# Substitutions in a minibinder against a Sphingobium PilZ domain-containing protein

The starting design was a 94-residue helical minibinder that laid its first and third helices across the strands and neighbouring loops of a PilZ domain-containing protein from Sphingobium. All structures, and all judgments of whether binding rose, fell or held, were computed rather than measured.

Target sequence: MTQEAPRIAPDMPRQRRETARDLVDFPTSIERGDTRLDVRLIDVSARGFHARCSDARFVRGEAVSVWLPQCGLVQARVMWGLRGCFGAQFMVPIDARTYPDILATLRGPAPANKAQGALPD

Starting design: HQEEEEEEERRQELRDQILDLIEEVSDRLDDFEERIEKGGLSKKEKRRMRREIEKLIKQAEKILKQLEFDKYIVELVKEAREVSDEIFEKYLSR

Here is the predicted structure of the unmutated complex.
């Protein structure tokens, strides 16, 4: 019987430089036309992101704008969508010098506001 | 120390492979539904497309068994299986 799983690693592209995906868990919103939808970012890179959204269906090729800290609304194109999840690519990759600051904010705000600084358990 | 870094690199690499597999599953499901709307798929073609998508999902599920992954990637693979099963049950069973 032919084994299918071992072929993945040698046949798949491996990209670990400035395009590696970073895990996050960040609630934010996207805009699609006149509609604003709540999403939760699950990973990001300088080139794009993956997110959960239970309220909408996304179709490959759709234009959306995602709110990112420091950037505001950033234009992206949907690359794939399944029920509850989608992946998108930024229309313009995030500048490599700016990306680390954005990532740091997505993973937990720098302590810029002590009134909001109650730590999670 | 070196072993922890190697395992984390492998986990990230395998996670990226899962994401690539899921994107391919999504593309093929979109193509399937598009062709169903055009009325151009025989029962043999529907079964072939299901088998090809099933292989991709099984590959993702097998990767999930190799290491522990974040809950979101685990849920994504589960959703891909559920969506695929629902689509093919709808168009192949009746």
């Amino acid at each position: 019987m032919t084994q299918e799983a071992p072929r993945i690693a040698p046949d798949m592209p491996r990209q670990r430089r400035e395009t590696a995906r970073d895990l996050v868990d960040f609630p934010t919103s996207i805009e699609r036309g006149d509609t604003r939808l709540d999403v939760r970012l699950i990973d990001v890179s300088a080139r794009g992101f993956h997110a959960r959204c239970s309220d909408a269906r996304f179709v490959r090729g759709e234009a959306v704008s995602v709110w990112l800290p420091q950037c505001g609304l950033v234009q992206a194109r949907v690359m794939w969508g399944l029920r509850g999840c989608f992946g998108a690519q930024f229309m313009v990759p995030i500048d490599a010098r700016t990306y680390p600051d954005i990532l740091a904010t997505l993973r937990g705000p720098a302590p810029a506001n002590k009134a909001q600084g109650a730590l999670p358990d | 120390h070196q072993e922890e870094e190697e395992e984390e690199e492998r986990r990230q690499e395998l996670r990226d492979q899962i994401l690539d597999l899921i994107e391919e599953v999504s593309d093929r499901l979109d193509d399937f539904e598009e062709r169903i709307e055009k009325g151009g798929l025989s029962k043999k073609e529907k079964r072939r497309m299901r088998r090809e998508i099933e292989k991709l999902i099984k590959q993702a599920e097998k990767i999930l068994k190799q290491l522990e992954f974040d809950k979101y990637i685990v849920e994504l693979v589960k959703e891909a299986r559920e969506v695929s099963d629902e689509i093919f049950e709808k168009y192949l069973s009746r």

On binder helix 1, Arg15 paired with target Asp43, Leu19 rested against target Arg21 and His50, and Ile22 and Glu23 lay against target Trp80. On helix 3, Tyr72 covered target Ile42, while Leu76 met target Trp80 and Cys85. Around this patch, binder carboxylates formed salt bridges with target Arg21, Arg52, Arg60 and Arg83.

## Arg15→Glu

The Arg15→Glu variant's predicted engagement with the target faded sharply. Arg15 had leaned on target Leu23 and formed a salt bridge with Asp43, whereas the variant could not be placed reliably. Setting one carboxylate opposite another probably turned attraction into repulsion.

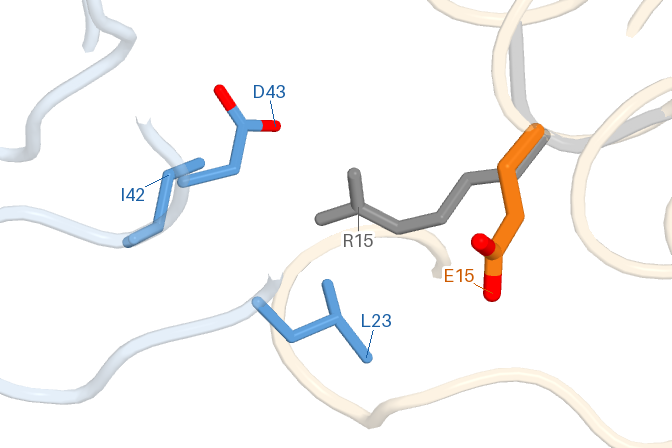
Arg15→Glu laid onto the earlier pose, with the old side chain gray, the new one orange and target Leu23, Ile42 and Asp43 blue. Throughout, dashed lines are the polar contacts of just the one model drawn; the discussion ignores those that don't recur across predictions.

## Glu23→Ile + Asp30→Gln

In the prediction, Glu23→Ile + Asp30→Gln looked like neither a better nor a worse binder than the starting design, which was kept. Ile23 still met target Trp80, and Gln30 hydrogen-bonded to the backbone of target Arg60, a residue Asp30 had only grazed. The binder shifted, pairing Glu33 with target Arg57 but drawing Ile22 off Trp80, so gains and losses may have cancelled.

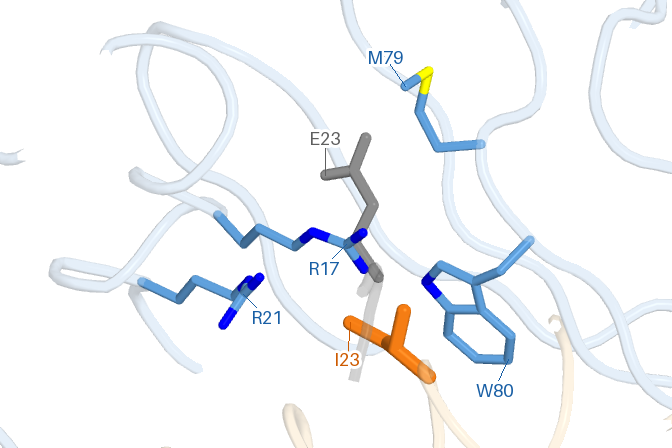
Glu23→Ile with target Arg17, Arg21, Met79 and Trp80.

## Asp16→Ala + Ser26→Leu

Carrying Asp16→Ala + Ser26→Leu, the modelled complex appeared far less stable. Ala16 gave up the salt bridge to target Arg21. Leu26 lay against target Trp80 and Leu82 but lacked the hydroxyl for serine's hydrogen bond to the Gly81 backbone. The binder also moved, loosening Leu19 and Ile22. Either substitution could have been responsible.

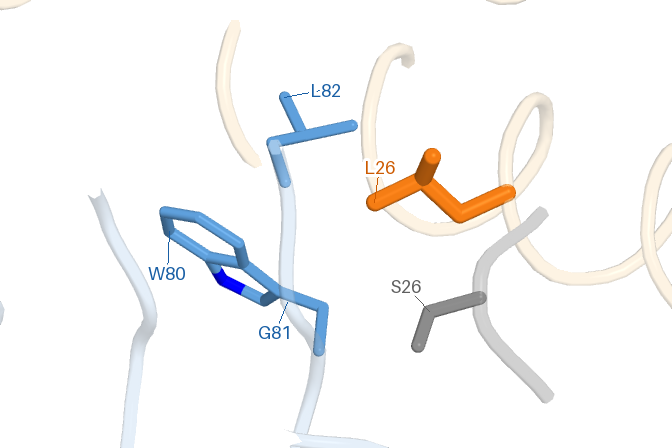
Ser26→Leu with target Trp80, Gly81 and Leu82.

## Glu13→Lys + Glu23→Val

Engagement was predicted to weaken with Glu13→Lys + Glu23→Val. Position 13 had no lasting target contact in either form, and Val23 touched target Trp80 as glutamate had. The contacts explained little, although a less negative helix might suit this arginine-rich surface less well.

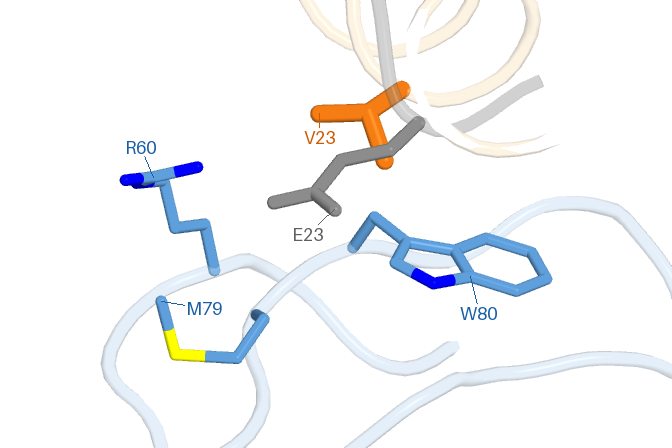
Glu23→Val with target Arg60, Met79 and Trp80.

## Asp70→Ser

The Asp70→Ser variant looked like a much worse binder when modelled. Asp70, in the loop before helix 3, had rested against target Leu23, and serine did not hold that contact. The penalty seemed large for so small a loss, so the aspartate may also have helped organize the start of the helix.

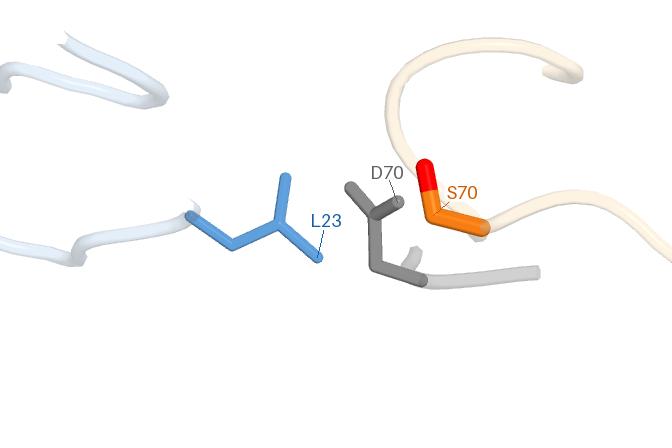
Asp70→Ser with target Leu23.

## Asp16→Gly + Leu21→Asp

With Asp16→Gly + Leu21→Asp, the computed complex appeared less stable. Gly16 lost the salt bridge to target Arg21 and merely brushed Thr19, while Asp21 lost leucine's faint touch on target Ile8. In the shifted pose, binder Leu19 also left Arg21. Both new residues are poor helix formers, which may have added to the cost.

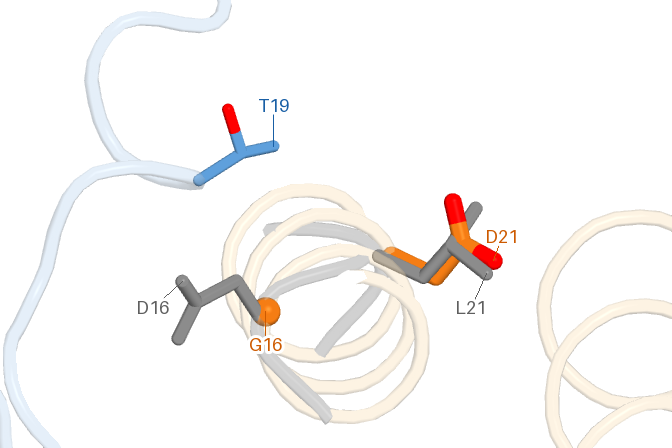
Asp16→Gly + Leu21→Asp with target Thr19, the old binder laid onto the new pose.

## Gln17→Val + Tyr72→Ile

The Gln17→Val + Tyr72→Ile variant's hold on the target was expected to fade. Val17 dropped glutamine's contact with target Ala9. Ile72 kept target Ile42 and Arg52 but lost tyrosine's hydrogen bond to Asp25 and its contact with Arg40, and the binder shifted. A short, branched side chain may have replaced the ring poorly, though its effect was not isolated.

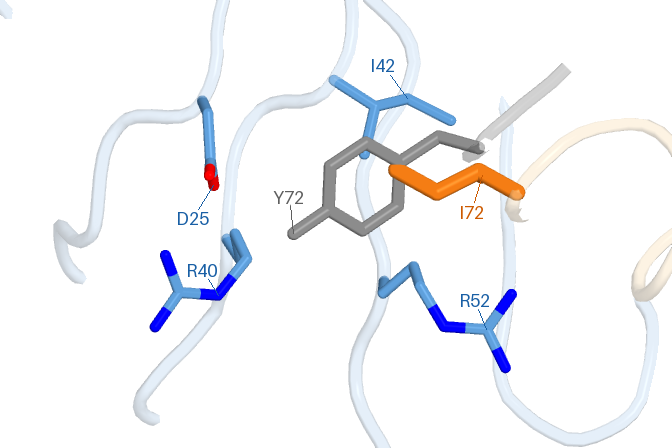
Tyr72→Ile with target Asp25, Arg40, Ile42 and Arg52.

## Leu76→Val

Leu76→Val looked like a better binder in the prediction and became the working design. Valine touched the same target residues as leucine, Trp80 and Cys85, so the contacts did not explain the gain. Perhaps the smaller side chain let helix 3 settle more comfortably. Binder Arg15 stopped packing against target Asp43 but kept the salt bridge, suggesting that this packing, also lost in several earlier variants, was dispensable.

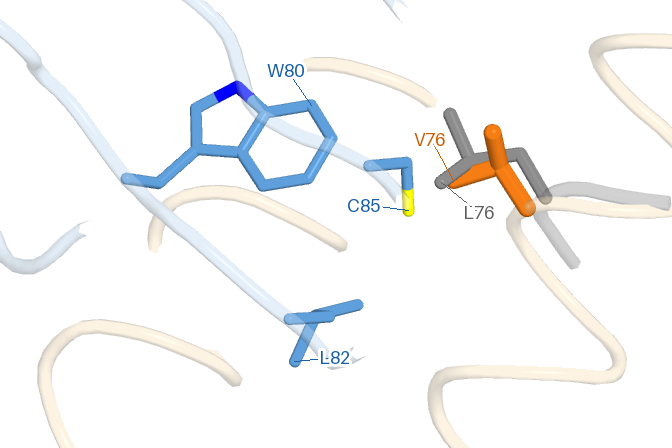
Leu76→Val with target Trp80, Leu82 and Cys85.

## Gln12→Arg + Arg15→Asn

Carrying Gln12→Arg + Arg15→Asn, the modelled complex appeared less stable than that of the new working design. Asn15 touched target Leu23 but could not form the salt bridge to Asp43. The binder shifted, pairing Arg12 with target Asp22 and Asp20 with target Arg21, yet bringing its own Asp16 close to the like-charged Asp43. The new pairs apparently did not compensate.

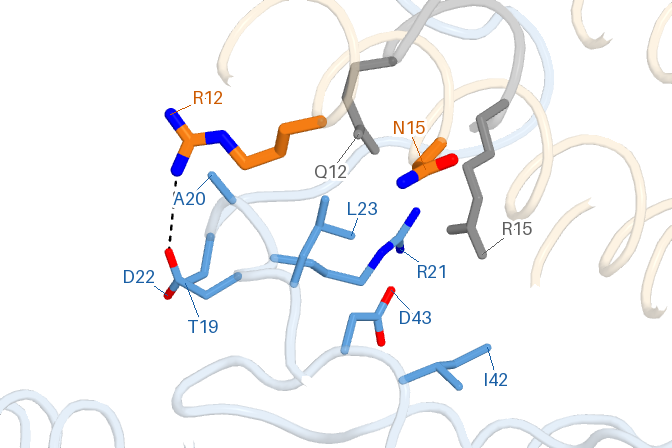
Gln12→Arg + Arg15→Asn with target Arg21, Asp22, Leu23, Asp43 and neighbours.

## Arg15→His + Leu19→Asp

Predicted engagement fell steeply with Arg15→His + Leu19→Asp, and no dependable binding arrangement emerged. Histidine, shorter and mostly neutral, was unlikely to sustain the salt bridge to target Asp43. Aspartate put a charge where Leu19 had nestled against target Arg21 and His50, plausibly a further penalty.

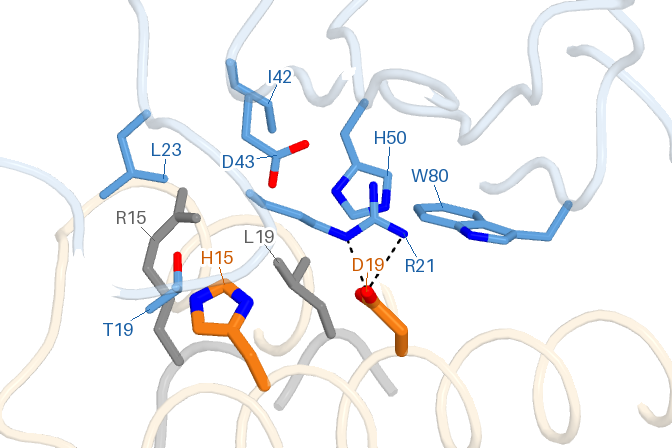
Arg15→His + Leu19→Asp with target Arg21, Leu23, Asp43, His50 and neighbours.

## Glu23→Tyr + Tyr72→Leu

Glu23→Tyr + Tyr72→Leu looked like a far worse binder computationally. In the working design, Glu23 lay against target Trp80, and Tyr72 against target Ile42 and Arg52. The variant's placement was too uncertain to read new contacts, leaving added bulk at 23, its lost charge and the missing ring at 72 as possible causes.

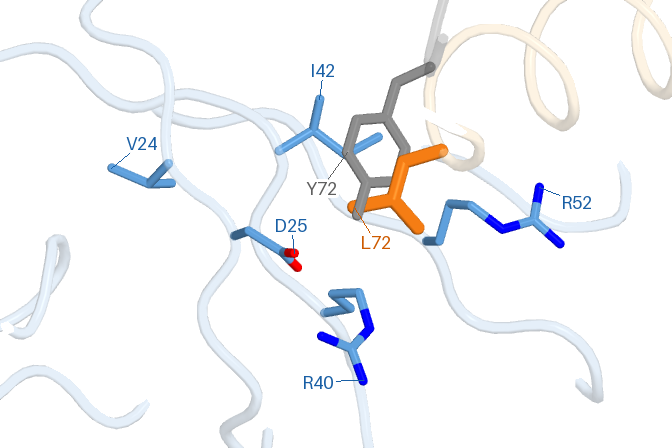
Tyr72→Leu with target Val24, Asp25, Arg40, Ile42 and Arg52.

## Asp70→Met + Val76→Leu

With Asp70→Met + Val76→Leu, the predicted complex appeared much less stable. Asp70 had touched target Leu23, and Val76 target Trp80 and Cys85, but the variant found no trustworthy pose. Since the starting design had docked with Leu76, suspicion fell mainly on losing Asp70, in line with the serine result.

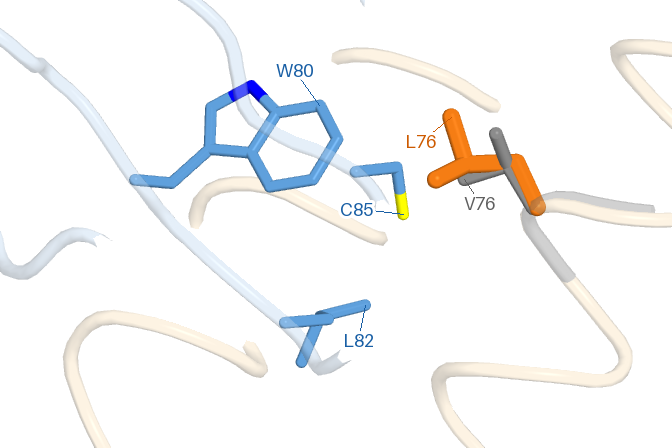
Val76→Leu laid onto the earlier pose, with target Trp80, Leu82 and Cys85.

## Ser26→Tyr + Asp30→Trp

The Ser26→Tyr + Asp30→Trp variant's engagement was predicted to drop greatly. Ser26 had sat against target Trp80 and hydrogen-bonded to the Gly81 backbone, while Asp30 paired with target Arg57 in the working design. No convincing pose remained, perhaps because the large aromatics could not fit where helix 1 ran close to the target.

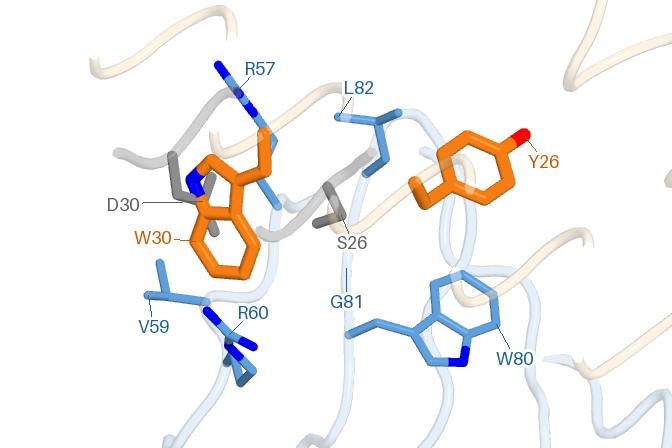
Ser26→Tyr + Asp30→Trp with target Arg57, Val59, Arg60, Trp80, Gly81 and Leu82.

## Ala80→Val

As modelled, Ala80→Val looked like a much poorer binder. On helix 3, valine pressed against target Leu82, which alanine had only skimmed, but binder Ser26 lost its hydrogen bond to target Gly81. The extra bulk may have acted as a wedge, adding local contact while disturbing the wider fit.

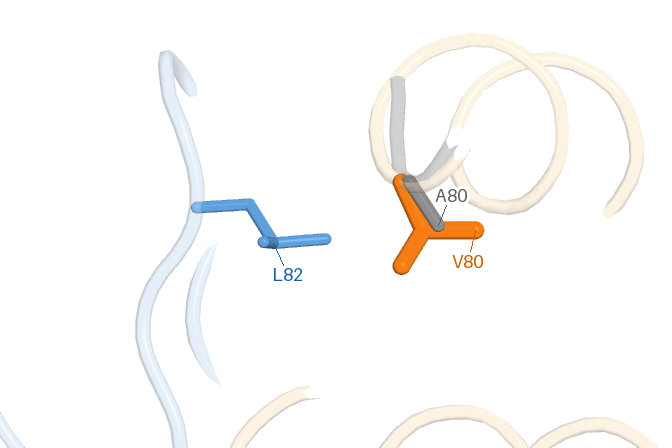
Ala80→Val with target Leu82, the old binder laid onto the new pose.

## Glu37→Arg + Glu79→Ile

Carrying Glu37→Arg + Glu79→Ile, the computed complex appeared more stable, and both substitutions joined Val76 in the working design. Glu79 had lain against target Arg83, and isoleucine kept that contact while also reaching Leu82. Position 37 had no persistent target contact either way, making hydrophobic packing at 79 the likelier, though unproven, explanation.

Elsewhere, binder Tyr72 gained a hydrogen bond to the target Phe86 backbone. Binder Ser26 traded its bond to target Gly81 for contact with Leu82, so that bond was evidently not essential.

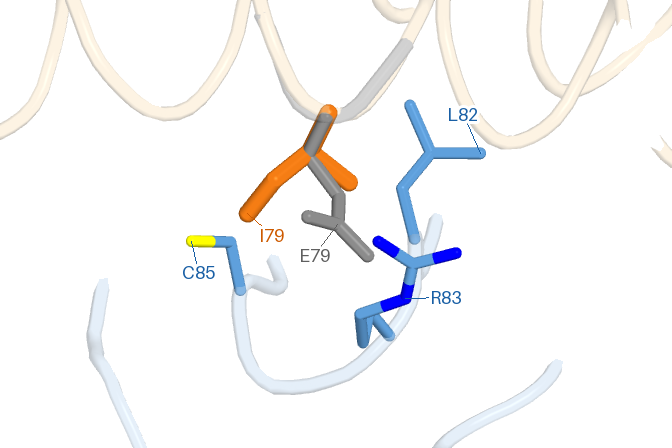
Glu79→Ile with target Leu82, Arg83 and Cys85, the old binder laid onto the new pose.

## Arg48→Lys + Tyr72→Phe

Predicted engagement intensified with Arg48→Lys + Tyr72→Phe, and both were carried forward. Phe72 gave up tyrosine's hydrogen bonds to the backbone of target Ala51 and Phe86 but stayed against Ile42, His50, Arg52 and Cys85. Binder Asp70 picked up target Leu23, while Ser26 left target Leu82. The site may prefer a ring without a hydroxyl, which is costly to remove from water. Position 48, on helix 2, had no steady target contact before or after, but an indirect contribution remained possible.

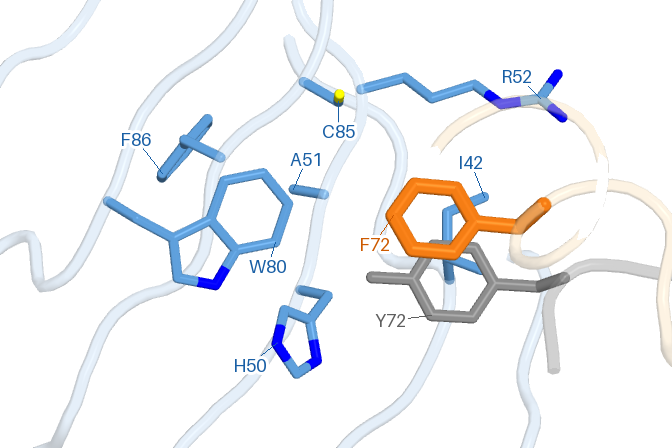
Tyr72→Phe with target Ile42, His50, Ala51, Arg52, Trp80, Cys85 and Phe86.

## Gln17→Glu + Leu29→Ile

Gln17→Glu + Leu29→Ile looked about equal to the working design in predicted binding and was not adopted. Position 17 stayed off the target, and Ile29 gained only a glancing touch on target Leu82. Binder Glu33 paired with target Arg57 while Asp70 slipped off target Leu23, with no evident net effect.

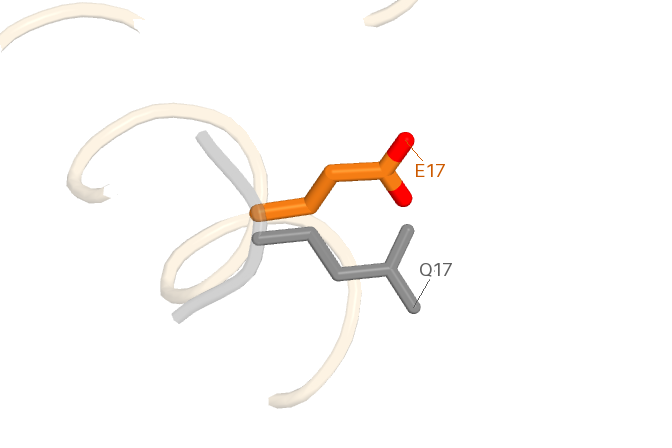
Gln17→Glu, with no target residue near enough to draw.

## Glu23→Ile

With Glu23→Ile alone, the modelled complex appeared far less stable. Glu23 now both lay against target Trp80 and formed a salt bridge with Arg60, and isoleucine preserved only the former. Binder Asp27 took up Arg60 and Phe72 reached Trp80, but Ile79 left target Leu82. The same substitution had been tolerated alongside Asp30→Gln, possibly because Gln30 compensated or because Glu23 had no such salt bridge to lose then.

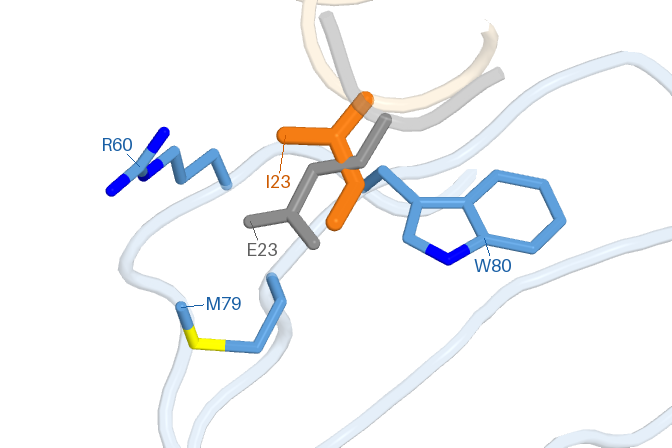
Glu23→Ile with target Arg60, Met79 and Trp80.

## The resulting design and the target's preferences

The best design carried Glu37→Arg + Arg48→Lys + Tyr72→Phe + Leu76→Val + Glu79→Ile. It was predicted to bind far better than the start, with a confidently modelled interface.

Final design: HQEEEEEEERRQELRDQILDLIEEVSDRLDDFEERIRKGGLSKKEKRKMRREIEKLIKQAEKILKQLEFDKFIVEVVKIAREVSDEIFEKYLSR

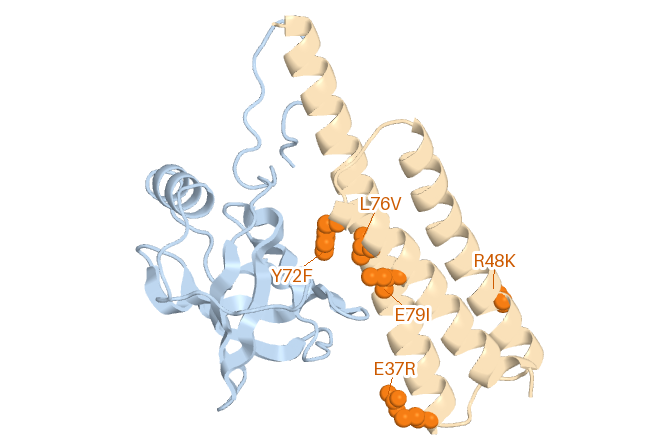
The whole final complex, with the target pale blue, the binder pale orange and side chains that differ from the start as orange spheres.

The predictions favored a closely fitted hydrophobic face on binder helix 3: phenylalanine at 72 against target Ile42, His50, Arg52 and Cys85, valine at 76 against Trp80, and isoleucine at 79 against Leu82 and Arg83. Of these, only the valine was tested alone. On helix 1, Leu19 and Ile22 completed the patch over target His50 and Trp80.

Around it, they favored complementary charge, with binder Arg15 facing target Asp43, Asp16 facing Arg21, and Glu23 facing Arg60. Binder Glu75 also paired with target Arg52, and Glu82 and Glu86 with Arg83, though these were never varied. The predictions disfavored replacing binder Arg15 or Asp70 and enlarging Ala80, as well as variants that put bulk at 26 or removed the ring at 72.